# A minibinder on the strand edge of a SpaA-like domain

The starting design is a 90-residue minibinder that lays one of its strands alongside a strand of its target, a SpaA-like prealbumin fold domain-containing protein from Bacillus.

Target sequence: MINDLKTGAVQLTKLGEKDDVLEGAEFKLVDANGKEIKTGLVTDQNGKIIVNDLKPGTYQFVETKAPFGHELDETPVTFAIPFNPEKLVSV

Starting binder sequence: NEEEEDEEDVETTTYIYDLSVDIEPDDPNNPDRYKVTIRIRTRTTRKNKNGIEITSESPWMEITIYLTSDQVEAYKPFLQALRAKAKAAQ

Structure prediction before any mutation:
Amino acid sequence: MINDLKTGAVQLTKLGEKDDVLEGAEFKLVDANGKEIKTGLVTDQNGKIIVNDLKPGTYQFVETKAPFGHELDETPVTFAIPFNPEKLVSV
Amino acid sequence: NEEEEDEEDVETTTYIYDLSVDIEPDDPNNPDRYKVTIRIRTRTTRKNKNGIEITSESPWMEITIYLTSDQVEAYKPFLQALRAKAKAAQ
């Protein structure tokens, strides 16, 4: 059995009404079955969250805590990590 | 059921209101590296017990993924499904 699966990474950016970045928003990341992969993800001063080492599959970000002065938006944001087949190397 | 009489929202519907996808080369020194950017806005309609509807729109949320050309090809069916879901909700 081969354990040589490639993993991917994703970046989320949260923007406000004026296209400004929003620091301090908290998210969870769930897989296609609703299993929580990560919790307590908080947007940084650039409004960004980065998650590495994701296996192929479908995932959703869900906001769990709004930044100060903003309303919570629980709308899931769906993305996928595609399979990355191994390259064959000619010898 | 009787405890529902004080609820303000009796129905909530959320759908993709706006969707933008960009695929572009990311690194001139690595032509097999692509930046895929997905921007999503949603619209939520809430209806209270008096039948009054209030609609709100999310800010943009942006998903960025860095893919090889083979991964971009594998990603296209997902993007097509996402675009179809956005159109069906309109």

The binder's fourth strand pairs with the target through backbone hydrogen bonds: Trp60 with the target's Leu15, Glu62 with its Thr13, and Thr64 with its Gln11. Between these, the binder's Met61, Ile63 and Ile65 point into a hydrophobic patch formed by the target's Val10, Leu12, Phe27, Phe61, Val77 and Phe79. A binder helix rests nearby, its Gln71, Tyr75 and Phe78 covering the target from Thr78 to Pro82.

All structures and outcomes here are computed, so any effect on binding, however believable, is a prediction that has not been measured. Each step makes replacements in the incumbent, the best binder so far, and is compared with it.

## The pairing strand and the loop before it

Step 1 combines T44F, E62V and L67R, and scores far below the starting design, which remains the incumbent. Originally the binder's Thr44 grazes the target's Thr75, Glu62 pairs with the target's Thr13, and Leu67 lies against the target's Pro82. The variant has no reliably predicted placement. Putting a charge at the hydrophobic Leu67 contact may be costly, but the three replacements cannot be separated.

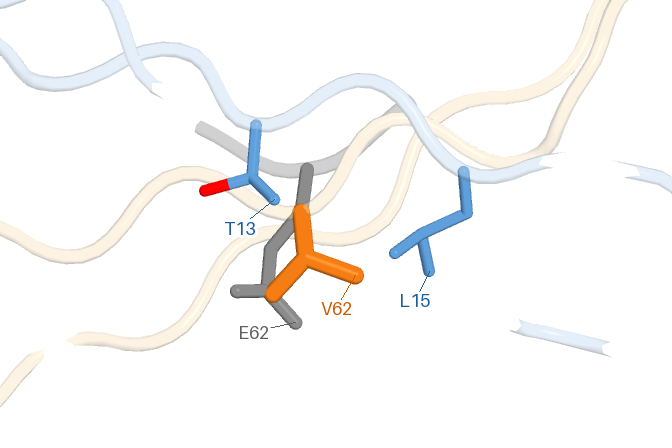
E62V near the target's Thr13 and Leu15, with the variant overlaid on the earlier pose, the old side chain gray, the new one orange and target residues blue. These views use one predicted model apiece and draw its polar contacts as dashes; the text goes by what most predictions agree on, which may be fewer bonds.

Step 2, with S58G, Y66F and L79I, scores above the incumbent and takes its place. Binder position 58 only brushes the target's Asp73 before and after, and positions 66 and 79 make no lasting contact. The binder's Pro59 shifts from the target's Gly16 to its Lys14, while the binder's Thr14 and Trp60 lose packing on the target's Thr75 and Leu15, respectively. These contacts do not explain the gain.

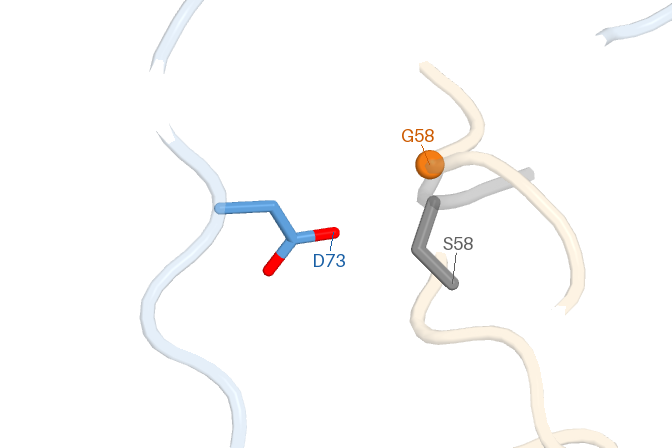
S58G beside the target's Asp73.

Step 3 brings P59D and W60Y, and the result scores above the incumbent, so both are carried forward. Where proline only leaned on the target's Lys14, Asp59 forms a salt bridge with it, hydrogen-bonds to the target's His70 and touches its Leu22. Tyr60 keeps the backbone bond to the target's Leu15 and adds packing on Leu15 and Glu17. The binder's Arg41 also pairs with that glutamate, its Ile16 meets the target's Thr75, and its Thr42 switches a hydrogen bond from the target's Thr75 to Asp73. An acid suits a site lined by lysine and histidine, though either replacement may contribute.

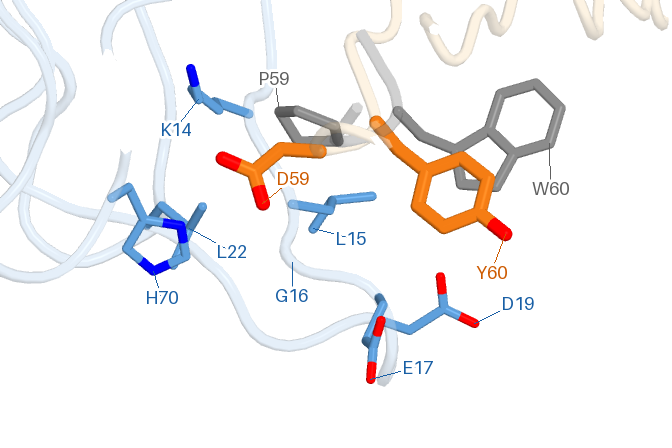
P59D and W60Y among the target's Lys14, Leu15, Glu17, Leu22 and His70.

## The hydrophobic patch and its rim

With M61L and T68D, step 4 scores below the incumbent. Leu61 keeps methionine's contacts with the target's Phe27 and Val77 and adds Leu12 and Lys14. Asp68, replacing a threonine that skimmed the target's Lys87, gains a salt bridge to the target's Lys6 and a hydrogen bond to its Asn84. The binder's Ile63 loses the target's Val10, but otherwise the contacts give little reason for the drop. More contacts need not mean a better design.

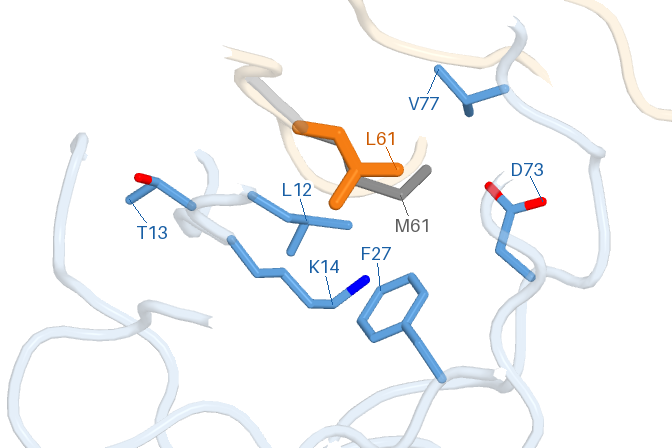
M61L with the target's Leu12, Lys14, Phe27 and Val77.

Step 5 pairs M61L with F78E and scores below the incumbent. Leu61 again reaches the target's Leu12 and Lys14, but leaves Val77. The binder's Phe78 covered the target's Thr78, Phe79 and Ala80, whereas glutamate holds none of them, and the binder's Tyr75 loses its hydrogen bond to the Ala80 backbone. A carboxylate is probably a poor substitute for a broad nonpolar ring.

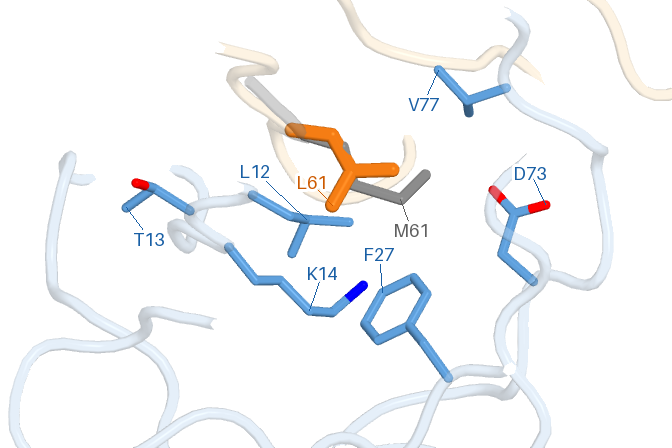
M61L near the target's Leu12, Lys14, Phe27 and Val77.

T14K and I63H, in step 6, score far below the incumbent. Ile63 sat among the target's Val10, Leu12, Phe61, Val77 and Phe79. The binder now adopts a different pose, in which His63 merely grazes the target's Glu86, and its own position 14 loses a faint touch on the target's Asp73 and Thr75. A polar ring in the middle of the hydrophobic patch is the likelier cause.

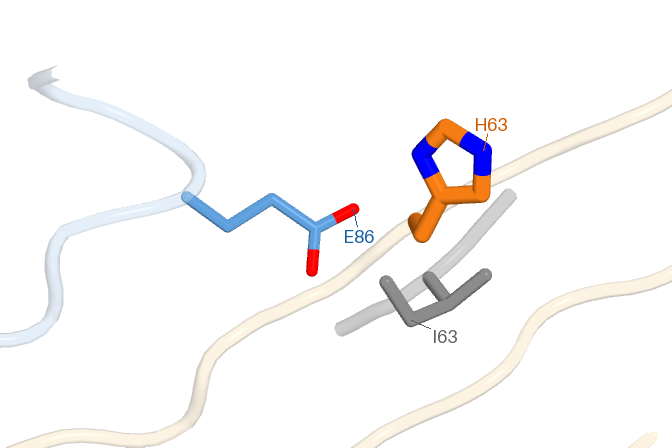
I63H beside the target's Glu86, with the old binder overlaid on the new pose.

Step 7 introduces I16P, M61L and I65L, which together score below the incumbent. The binder's Pro16 gives up isoleucine's contact with the target's Thr75 and, lacking a backbone NH, may disturb its own strand. Leu61 again trades the target's Val77 for Leu12 and Lys14, while Leu65 moves from the target's Phe79 to Val10. Branched leucine may fit position 61 less well than flexible methionine, although it is never tested alone.

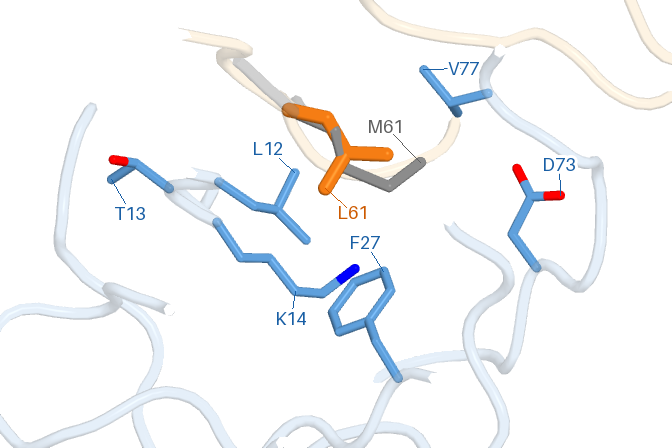
M61L among the target's Leu12, Lys14, Phe27 and Val77.

## The helix and the neighboring strand

The variant in step 8, Q71N with L82T, scores below the incumbent. The binder's Gln71 touched the target's Pro82 and Asn84, but the shorter asparagine reaches only Pro82. Threonine at binder position 82 loses leucine's light contact with the target's Thr78, suggesting that reach matters along this helix. The binder's Ile63 also slips off the target's Val10, but this happens with many unrelated replacements, so it says little about cause.

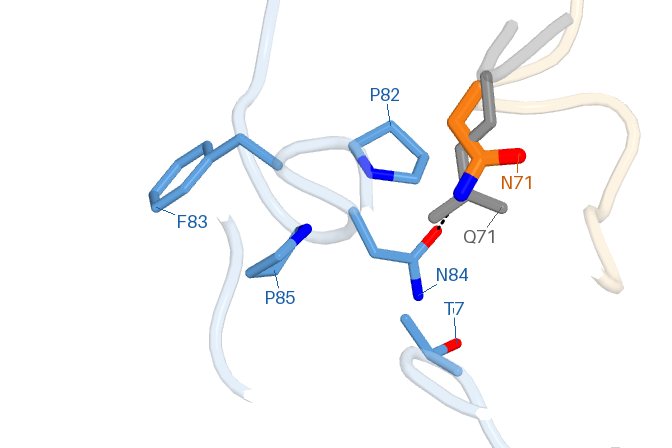
Q71N near the target's Pro82, Phe83 and Asn84.

Step 9 makes I63V and F78L and scores below the incumbent. Val63, one carbon smaller than isoleucine, holds the target's Val77 and Phe79 but loses Val10, Leu12 and Phe61. Leu78 only brushes the target's Ala80, where phenylalanine lay across Thr78 to Ala80. Both replacements remain hydrophobic, so size and shape seem to matter too.

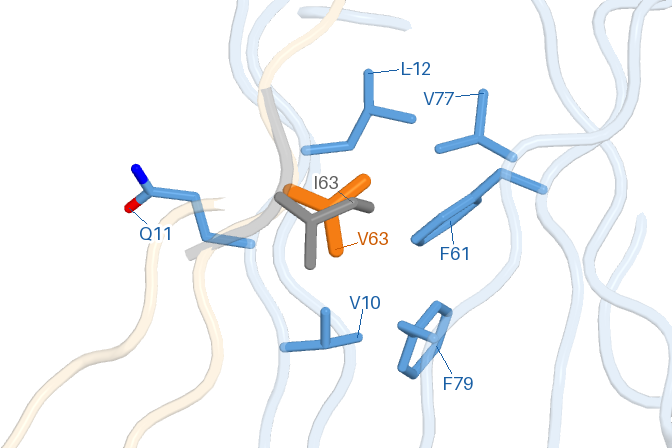
I63V with the target's Val10, Leu12, Phe61, Val77 and Phe79.

In step 10, Y75H and F78V yield a design that scores below the incumbent. His75 still meets the target's Pro82, but loses tyrosine's packing on Ala80 and its hydrogen bond to that residue's backbone. Val78 makes no persistent contact. The binder's Phe66 picks up the target's Ala9 and Gln11, apparently too little to make up for the loss of both large rings.

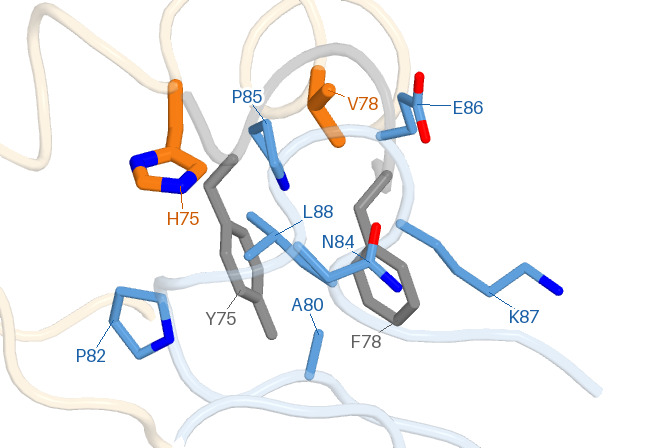
Y75H and F78V near the target's Ala80 and Pro82.

Step 11 tries Y60L and I65T, and scores far below the incumbent. Leu60 keeps its backbone bond and packing with the target's Leu15 but misses Glu17. The salt bridges from the binder's Arg39 and Arg41 to the target's Asp19 and Glu17 disappear, as does the binder's Ile16 contact with the target's Thr75. Thr65 exchanges packing on the target's Phe79 for a hydrogen bond to its Ala9 backbone. Both ends of the pairing strand lose packing, which may explain the size of the drop.

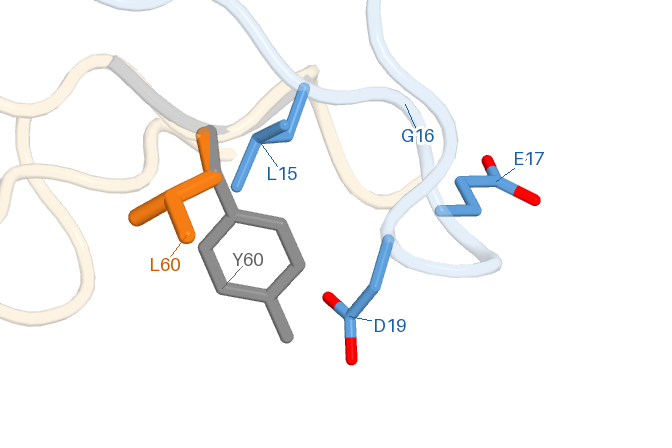
Y60L beside the target's Leu15, Gly16, Glu17 and Asp19.

T64Y and F78R make up step 12, which scores below the incumbent. Tyr64 preserves the backbone bond to the target's Gln11 and adds packing against it. Arg78 retains the target's Ala80 but not Thr78 or Phe79. That loss plausibly outweighs the new contact, though the effect of Tyr64 alone is unknown.

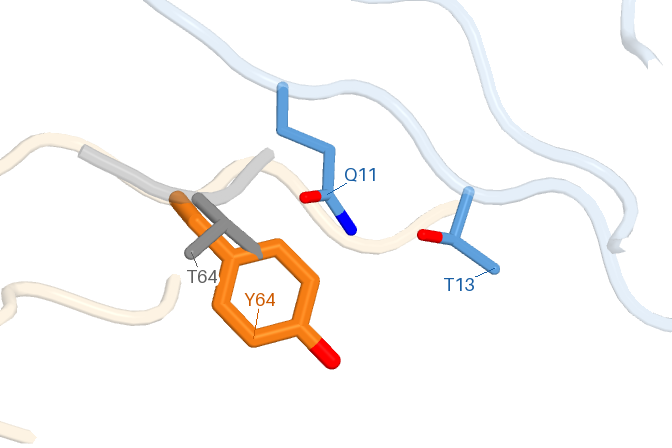
T64Y next to the target's Gln11 and Thr13.

Step 13, carrying I63R and T68I, scores far below the incumbent. No dependable pose is predicted, so there are no new contacts to inspect. The binder's Thr68 had only skimmed the target's Lys87, while Ile63 filled the hydrophobic patch. Burying a long, charged arginine there is the more probable problem, in line with the histidine result.

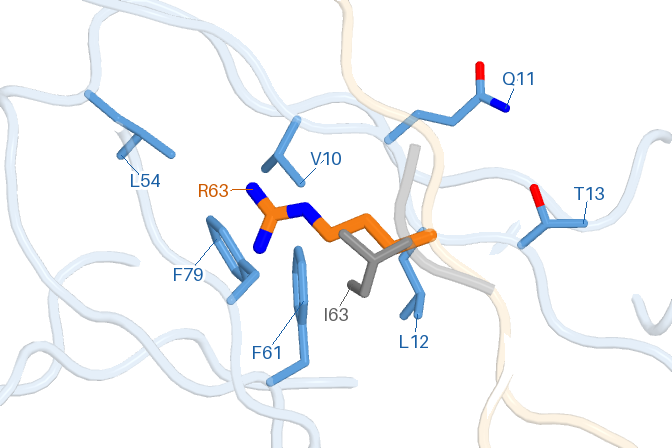
I63R among the target's Val10, Leu12, Phe61 and Phe79, with the variant overlaid on the earlier pose.

With D70E and Y75I, step 14 scores below the incumbent. The longer Glu70 turns a glancing contact with the target's Lys87 into packing and a salt bridge. Ile75 stays on the target's Ala80, but loses Pro82 and has no hydroxyl to bond with the Ala80 backbone. A salt bridge at the rim seems not to repay the loss of this tyrosine.

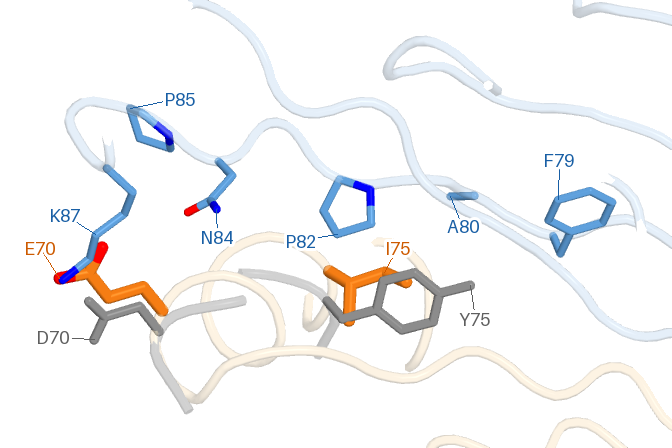
Y75I and D70E near the target's Ala80, Pro82 and Lys87.

Step 15 puts in F78H and L82N, and the pair scores below the incumbent. His78 keeps none of phenylalanine's contacts with the target's Thr78, Phe79 and Ala80, and Asn82 loses leucine's slight hold on the target's Thr78. The binder's Thr14 and Ile16 gain packing on the target's Thr75 and Val77, respectively. Histidine is aromatic, but probably too small and polar for this surface.

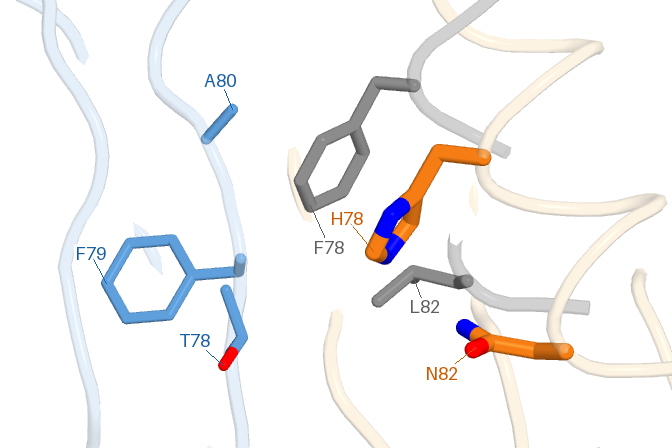
F78H and L82N facing the target's Thr78, Phe79 and Ala80.

## The strand pairing and its surroundings

N1S, E62L and Y75A enter together in step 16 and score below the incumbent. Binder position 1 has no stable contact either way. Leu62 matches glutamate, bonding through its backbone to the target's Thr13 and packing on Leu15. Ala75 loses the packing and hydrogen bond at the target's Ala80 and scarcely reaches Pro82, making it the likeliest source of the drop.

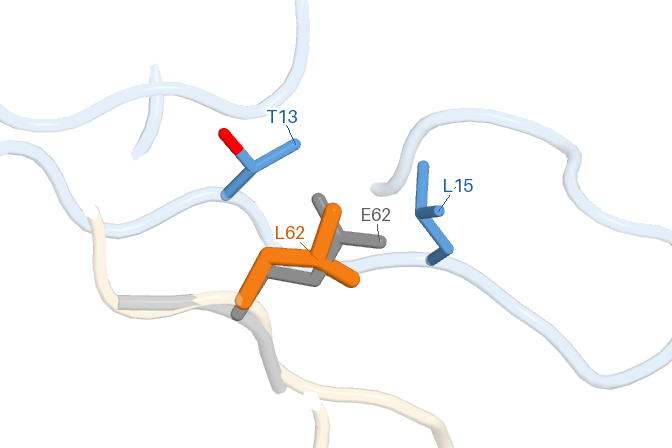
E62L beside the target's Thr13 and Leu15.

Step 17 combines I40Q with E62D and scores above the incumbent, which it replaces. Gln40 keeps isoleucine's packing on the target's Val77 and adds a hydrogen bond to the backbone of its Pro76. Asp62 retains the backbone bond to the target's Thr13 but no longer packs on Leu15, while the binder's Met61 gains the target's Lys14. Glutamine's ability to pack with its stem and bond with its tip may explain the gain, though neither replacement is isolated.

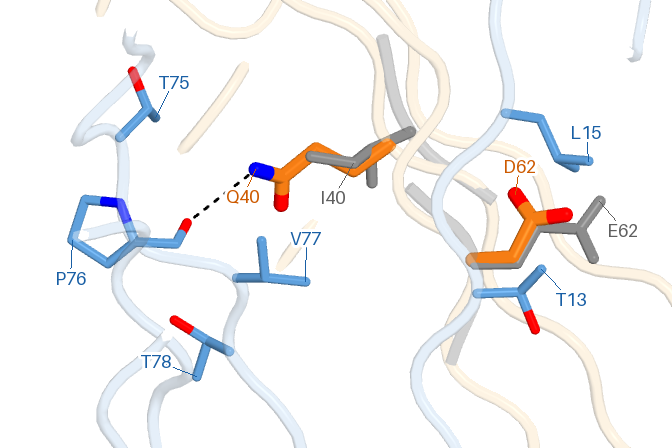
E62D and I40Q with the target's Thr13, Leu15, Pro76 and Val77.

## What the target wants from a binder

The design from step 17 is the best overall. It carries I40Q, S58G, P59D, W60Y, E62D, Y66F and L79I, scores far above the starting design, and has a confidently predicted interface.

Final binder sequence: NEEEEDEEDVETTTYIYDLSVDIEPDDPNNPDRYKVTIRQRTRTTRKNKNGIEITSEGDYMDITIFLTSDQVEAYKPFIQALRAKAKAAQ

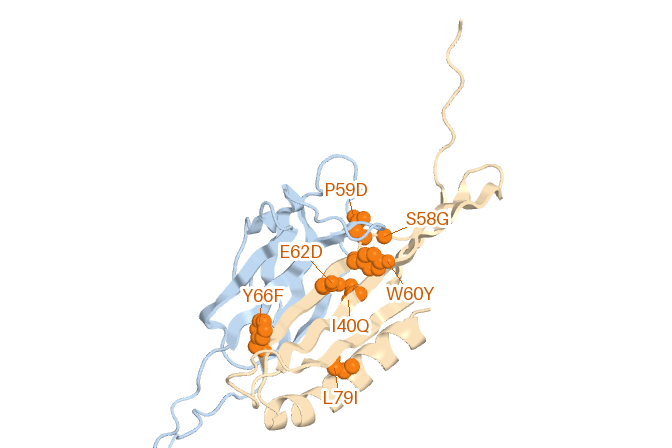
The whole final complex, with the target pale blue, the binder pale orange and the side chains that differ from the start shown as orange spheres.

The predictions favor a binder strand whose backbone at positions 60, 62 and 64 pairs with the target's Leu15, Thr13 and Gln11, with Met61, Ile63 and Ile65 filling the hydrophobic patch. On the helix, they favor two large aromatic side chains: Tyr75, which packs and bonds at the target's Ala80, and Phe78, which covers the target's Thr78 to Ala80. The binder's Leu67 and Gln71 complete the contact around the target's Pro82.

Around this core, the favored designs use polar groups with specific partners. The binder's Asp59 meets the target's Lys14 and His70, Tyr60 lies against its Leu15 and Glu17, and Gln40 bonds to its Pro76 backbone. In the final model, the binder's Arg39 and Arg46 also pair with the target's Asp19 and Glu71.

The predictions argue most strongly against polar or charged residues at binder position 63. They also disfavor a smaller residue there, leucine at 61, threonine at 65, and giving up the rings at 60, 75 or 78, even alongside new contacts at the rim. Because every step changes several residues, these preferences are inferences, firmest where different replacements at one position point the same way.